Minibinder design against dermatopontin from Elysia crispata

Target sequence: MKFLLPMALIVLAVDLNTAWAQDFDWLQSLGWGQDFDNDFHLRLKKVCPQGDVLSDVYSIHHKVYQDRRSRLTCRPVPSGAAPGNCTWTRRYVNEWDGPVLFMCPANKVLAGIDSKFDTLVSDRRFKFQCCEYPGYKTSECQLTGYLNDWQDEMSYSASNDAVLTGWFSYHDNGFEDRRHKLVECLFSEKAI

Starting binder, 64 residues: MTFSELKQAAAQEYLSPLGDPLKKRGLSNSSSVNGYSYDDSKKQLDEALAKASDDEPFVVVLKR

Modelled complex:
């Protein structure tokens, strides 16, 4: 029965080398070694510290999980303005597979996001936090183009003297993904 | 842009894929197949824009 032992050793050696290469490729596809605020299928919740606002978004899609991992970065609001009250949307702003069509009230700034995934529909619903800054205004607001192609990386950084004030997002059932647009505004003291 | 003009621009950017003839024919990845139609979506967006206030969040929960 000598042939069973050598074949088992050869198969184990080949399997170990193949598994290592597949594990590395699989880990890279998951965004291994990168910082994210969520795992696939899990809640994305980012709340900026008081006085900080959302400034950067980085996001990757995975075709197997049909979802995104995202990293939201906060930074101090320009000019070091003192924050007022912050308010969350009471309800999710979108239906499953439906568009996100959201803007903060005038002169308020995005400072938080809360998103849950549903595996039955392979989509996310969203809540947002807007913060006021008394004595300050937003101006020269611009709607971005799409910040990602379907199933591709999203990477955006607001200008140093700007703030984010809106989020628009469109779902496609064929790709089981979302494309995103943001509203970016200049931030300055009110003139009196 | 004024806040009203910004809301209008954002609504038009959303509607554009729904009204694109190439996307309606399935030549693009835009999804009218999510059950949203251009006409129904435009009506709901027009109604939301008419009611919008700059002092409140702009939120449109679009219905199929």
């Amino acid at each position: 029965m000598k042939f069973l032992l050598p074949m088992a050793l050869i198969v184990l050696a080949v399997d170990l080398n193949t598994a290592w290469a597949q594990d590395f490729d699989w880990l890279q596809s998951l965004g291994w070694g990168q910082d994210f605020d969520n795992d696939f299928h899990l809640r994305l919740k980012k709340v900026c510290p008081q006085g900080d606002v959302l400034s950067d978004v980085y996001s990757i899609h995975h075709k197997v999980y049909q979802d995104r991992r995202s990293r939201l970065t906060c930074r101090p609001v320009p000019s070091g303005a003192a924050p007022g009250n912050c308010t969350w949307t009471r309800r999710y702003v979108n239906e499953w597979d439906g568009p996100v069509l959201f803007m903060c009230p005038a002169n308020k700034v995005l400072a938080g996001i809360d998103s849950k995934f549903d595996t039955l529909v392979s989509d996310r619903r969203f809540k947002f936090q807007c913060c006021e800054y008394p004595g300050y205004k937003t101006s020269e607001c611009q709607l971005t183009g799409y910040l990602n192609d379907w199933q591709d990386e999203m990477s955006y950084s607001a200008s140093n003297d700007a703030v984010l004030t809106g989020w628009f997002s469109y779902h496609d059932n064929g790709f089981e993904d979302r494309r995103h647009k943001l509203v970016e505004c200049l931030f300055s003291e009110k003139a009196i | 842009m004024t806040f009203s003009e910004l809301k209008q621009a954002a609504a038009q950017e959303y509607l554009s894929p729904l009204g694109d003839p190439l996307k309606k024919r399935g030549l693009s990845n835009s999804s009218s197949v999510n059950g949203y139609s251009y006409d129904d979506s435009k009506k709901q967006l027009d109604e939301a824009l008419a009611k919008a206030s700059d002092d409140e969040p702009f939120v449109v929960v679009l219905k199929r």

The site is a set of target strands and loops that includes Leu101, Phe102, Met103, Leu143, Phe168, Tyr170 and Lys181. The binder lays its first helix across this surface, and its residues 58 to 60 pair as a strand with target residues 101 to 103. All structures and binding effects here are computed from modelled interfaces, and none is measured. Each variant carries one mutation in the binder and is compared with the incumbent, the best design up to that point.

Mutating valine 60 to lysine gives a variant predicted to bind worse than the incumbent. Both residues lean on the target's Leu101 and make a backbone hydrogen bond with it. Since the pairing survives, the likely cost is a charge placed beside a hydrophobic side chain.

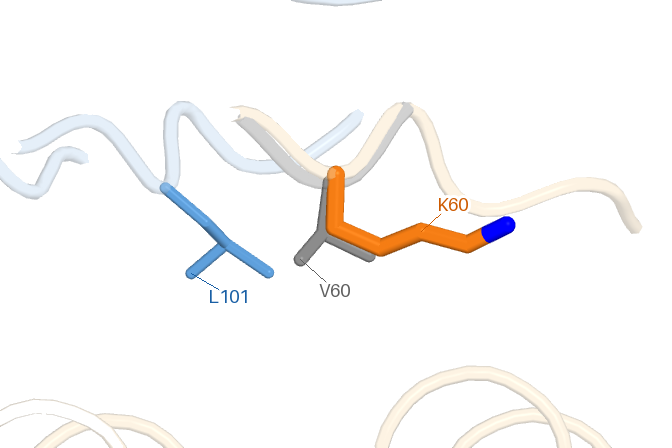
Valine 60 to lysine beside the target's Leu101, with the old side chain gray, the new one orange and the target blue. These views use one predicted model apiece and draw its polar contacts as dashes; some don't hold up in repeat predictions, and the text doesn't count them.

With serine 31 changed to phenylalanine, neither variant nor incumbent is the better predicted binder. The loop serine only grazes the target's Asp172 and Asn173, and the ring finds no lasting partner.

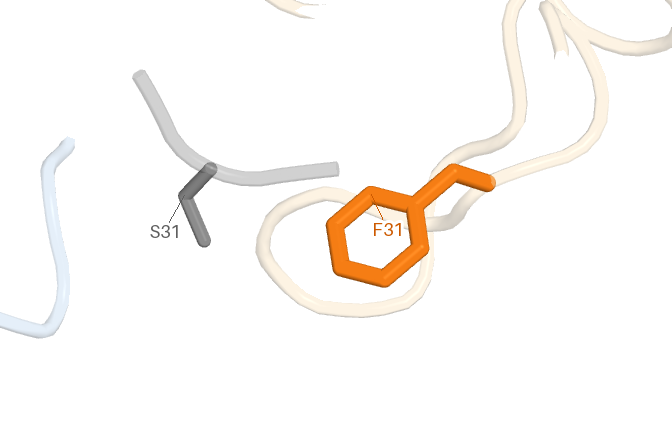
Serine 31 to phenylalanine, old binder overlaid on the new pose, with no target residue in range.

For valine 60 to leucine, the modelled interface binds about as well as before. Leucine loses the backbone bond to the target's Leu101 and only brushes that residue and Val93. Elsewhere, binder Phe3, Pro17 and Phe58 gain contacts with target Pro105, Tyr170 and Leu101 respectively, which may compensate. The position seems to accept another aliphatic residue more readily than lysine.

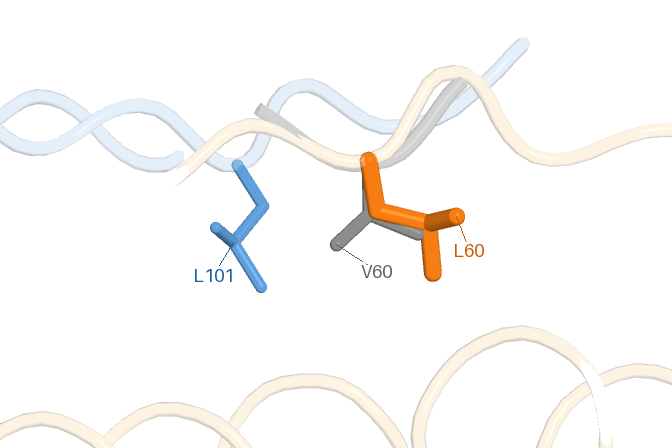
Valine 60 to leucine, shown with the target's Leu101.

According to the prediction, serine 30 to lysine leaves binding essentially unchanged. The serine skims the target's Asp172, but lysine forms no stable contact with that acid or any other target residue. New hydrogen bonds from the binder's helix to target Tyr146 and Tyr170 bring no clear gain.

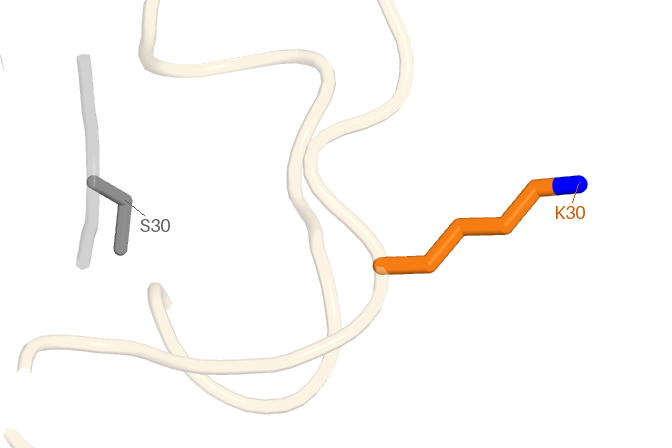
Serine 30 to lysine, old binder overlaid on the new pose, with no target residue nearby.

Against the phenylalanine 58 to glycine variant, the incumbent is by far the better predicted binder. Phe58 rests against the target's Met103 and pairs with its backbone, whereas the variant cannot be placed reliably on the target. Glycine removes the hydrophobic surface and makes the strand more flexible, and either could contribute.

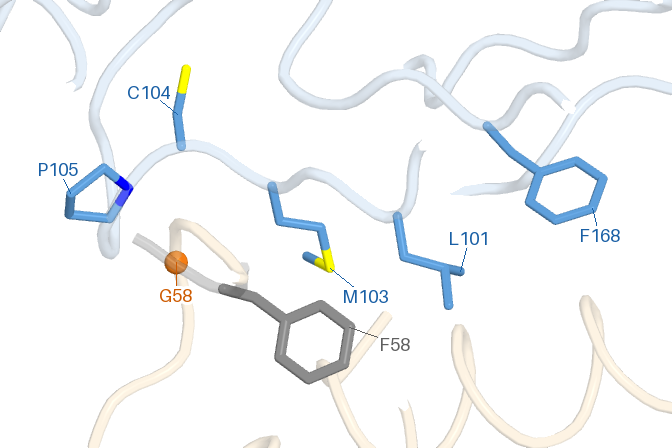
Phenylalanine 58 to glycine among target residues Leu101, Met103, Cys104, Pro105 and Phe168.

With proline 21 changed to glutamate, the interface is predicted to bind better, and this variant becomes the incumbent. Neither residue keeps any contact with the target, so contacts do not explain the gain. Position 21 lies in the first helix, and replacing proline, which cannot donate a backbone hydrogen bond, may let that helix settle better.

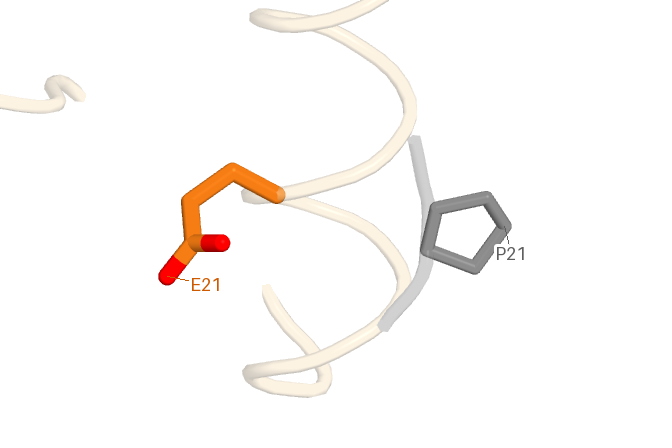
Proline 21 to glutamate, old binder overlaid on the new pose, with no target residue close enough to draw.

The leucine 6 to serine variant is predicted to bind far worse than the incumbent. From the helix, leucine reaches a hydrophobic patch made of the target's Met103, Cys141, Leu143 and Val183. With serine, no dependable binding arrangement emerges, probably because a small polar side chain cannot cover that patch.

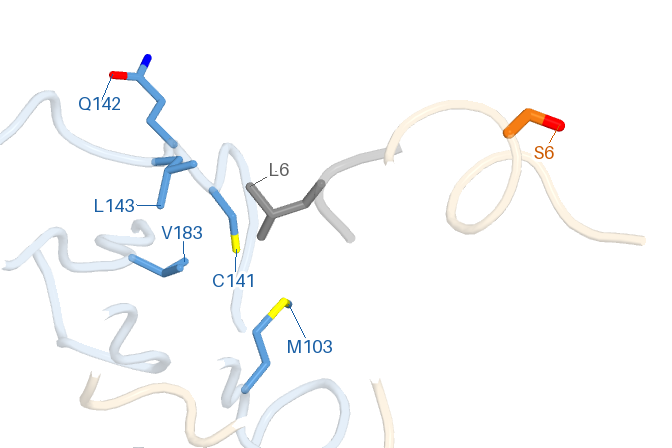
Leucine 6 to serine, variant overlaid on the earlier pose, with target Met103, Cys141, Gln142, Leu143 and Val183.

Between the incumbent and the glutamate 21 to serine variant, the prediction favors neither. Serine also stays clear of the target, although a few contacts shift elsewhere. This suggests that the earlier gain comes from removing proline rather than adding a charge. Glu21 is kept.

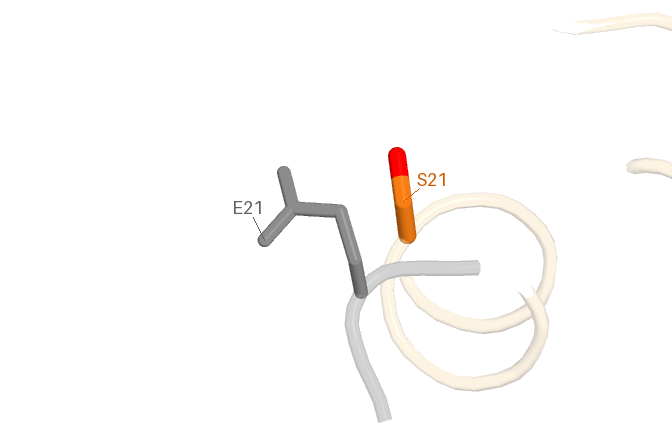
Glutamate 21 to serine, with no target residue within reach.

For glutamate 13 to valine, computed binding is about the same. Glutamate forms a salt bridge with the target's Lys181. Valine instead nestles against Lys181 and Phe168, and a hydrogen bond involving its backbone links it to Tyr146. These contacts, with others gained by binder Met1 and Pro17, may offset the lost charge pair.

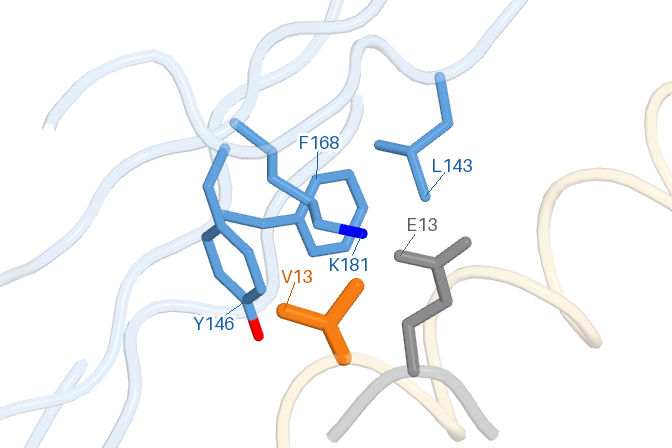
Glutamate 13 to valine with target Leu143, Tyr146, Phe168 and Lys181.

Phenylalanine 58 to glutamate is predicted to weaken binding greatly. Glutamate keeps both the backbone bond and a side-chain contact with the target's Met103, while binder Leu62 loses touch with target Leu101. Together with the glycine result, this suggests that strand pairing is not enough and the position needs a large nonpolar group.

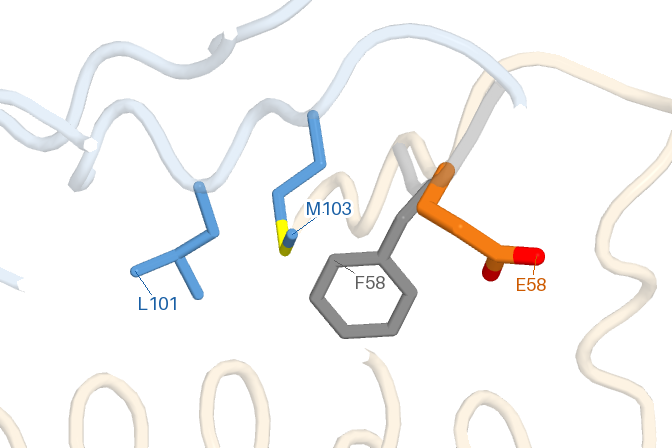
Phenylalanine 58 to glutamate next to the target's Leu101 and Met103.

Compared with the leucine 62 to phenylalanine variant, the incumbent is the better predicted binder. Both side chains lie against the target's Pro99 and Leu101. Elsewhere, binder Asn34 gains a hydrogen bond to target Asp172, and binder Leu6 loses contact with target Leu143. The bulkier, rigid ring may fit less well, though the contacts offer no clear explanation.

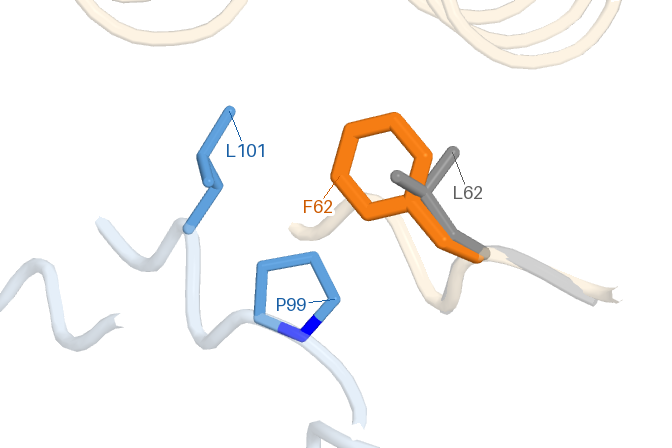
Leucine 62 to phenylalanine against the target's Pro99 and Leu101.

For alanine 10 to leucine, the modelled interface binds better, and the variant becomes the incumbent, carrying Glu21 with it. Alanine reaches only the target's Phe168, while leucine extends to Met103 and Leu143 as well, apparently filling spare hydrophobic space under the helix. Binder Leu6 gives up its contact with Leu143, but Glu13 draws against target Phe168 and Lys181, and Met1 gains a backbone bond with target Cys141.

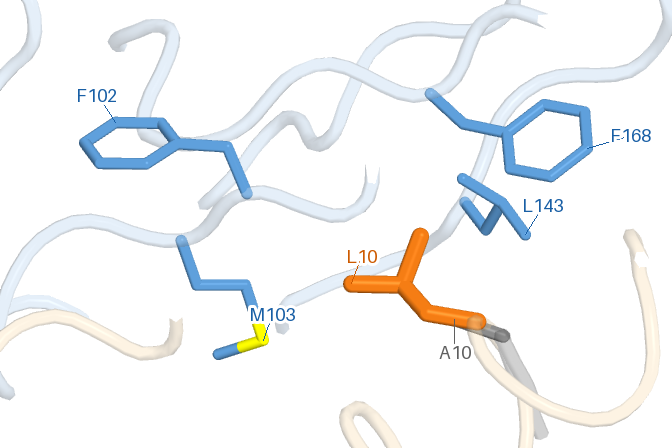
Alanine 10 to leucine among target Phe102, Met103, Leu143 and Phe168.

The serine 53 to asparagine variant is predicted to bind much as the incumbent does. Both are small polar residues in a loop, and neither stays in touch with the target.

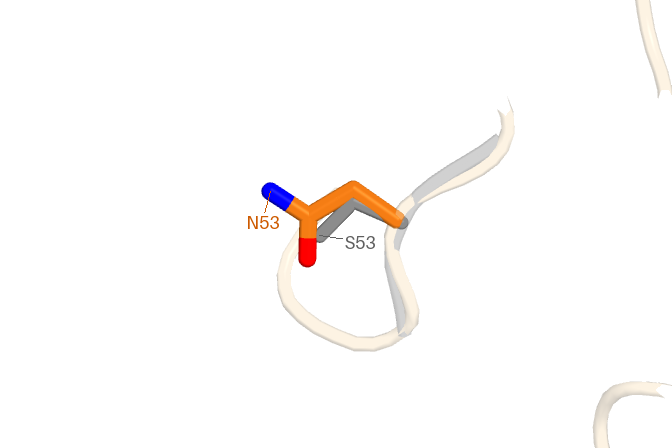
Serine 53 to asparagine, with no target residue near enough to show.

With tyrosine 14 changed to isoleucine, neither design is the better predicted binder. Isoleucine retains tyrosine's contacts with the target's Pro99, Phe168 and Tyr170 and adds Leu101, although binder Arg64 loses its salt bridge to target Asp97. Nonpolar bulk seems sufficient here, without a ring or hydroxyl.

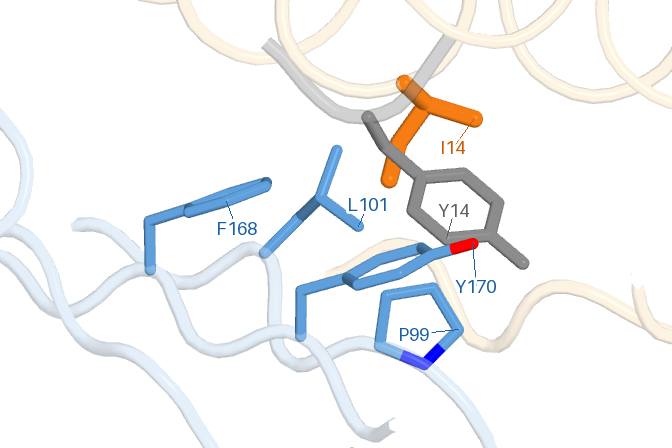
Tyrosine 14 to isoleucine with target Pro99, Leu101, Phe168 and Tyr170.

For aspartate 55 to glycine, the interface shows no real change in predicted binding. Either loop residue makes only glancing contact with the target's Pro105, so the carboxylate appears to contribute little.

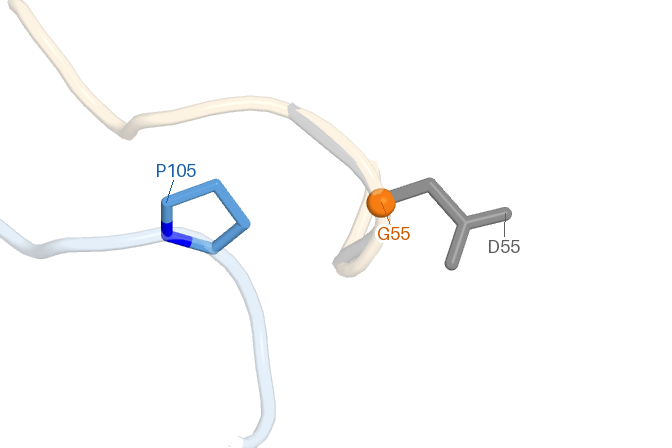
Aspartate 55 to glycine near the target's Pro105.

According to the prediction, the leucine 6 to glutamate variant binds worse than the incumbent. Leucine's contacts with the target's Met103 and Val183 give way to a hydrogen bond with the backbone of Glu140, and binder Met1 loses its bond to target Cys141. As with serine, a polar residue seems a poor substitute on this hydrophobic patch.

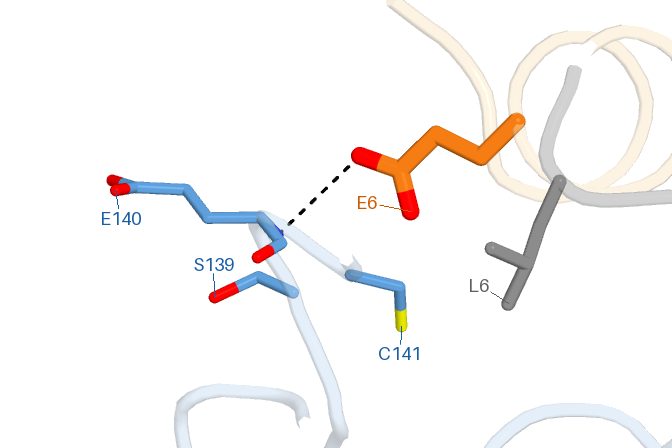
Leucine 6 to glutamate, old binder overlaid on the new pose, with target Ser139, Glu140 and Cys141.

The best design overall combines proline 21 to glutamate with alanine 10 to leucine. It is predicted to bind far better than the starting binder, and its interface is modelled with confidence.

Final sequence: MTFSELKQALAQEYLSPLGDELKKRGLSNSSSVNGYSYDDSKKQLDEALAKASDDEPFVVVLKR

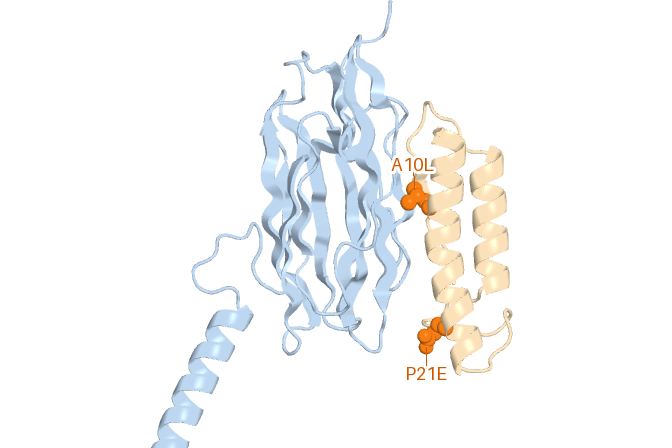
The whole final complex, with the target pale blue, the binder pale orange and the side chains that differ from the start as orange spheres.

For this target, the predictions favor a binder that pairs with the strand at Leu101 to Met103 and covers the neighboring hydrophobic surface with a helix. On that helix, binder Leu6 and Leu10 together cover target Met103, Leu143, Phe168 and Val183, with leucine preferred to alanine at 10. Position 14 accepts tyrosine or isoleucine, and position 13 either a salt-bridging glutamate or a nonpolar valine. Along the binder's strand and just beyond it, the favored residues are phenylalanine at 58, valine or leucine at 60, and leucine at 62. The final model also has salt bridges from binder Lys63 and Arg64 to target Glu95 and Asp97, though neither binder position is mutated here.

The predictions argue against polar or charged residues at binder position 6, glycine or glutamate at 58, lysine at 60, phenylalanine at 62 and proline at 21. The mutations tried at loop positions 30, 31, 53 and 55, which have little or no contact with the target, make no appreciable difference to predicted binding.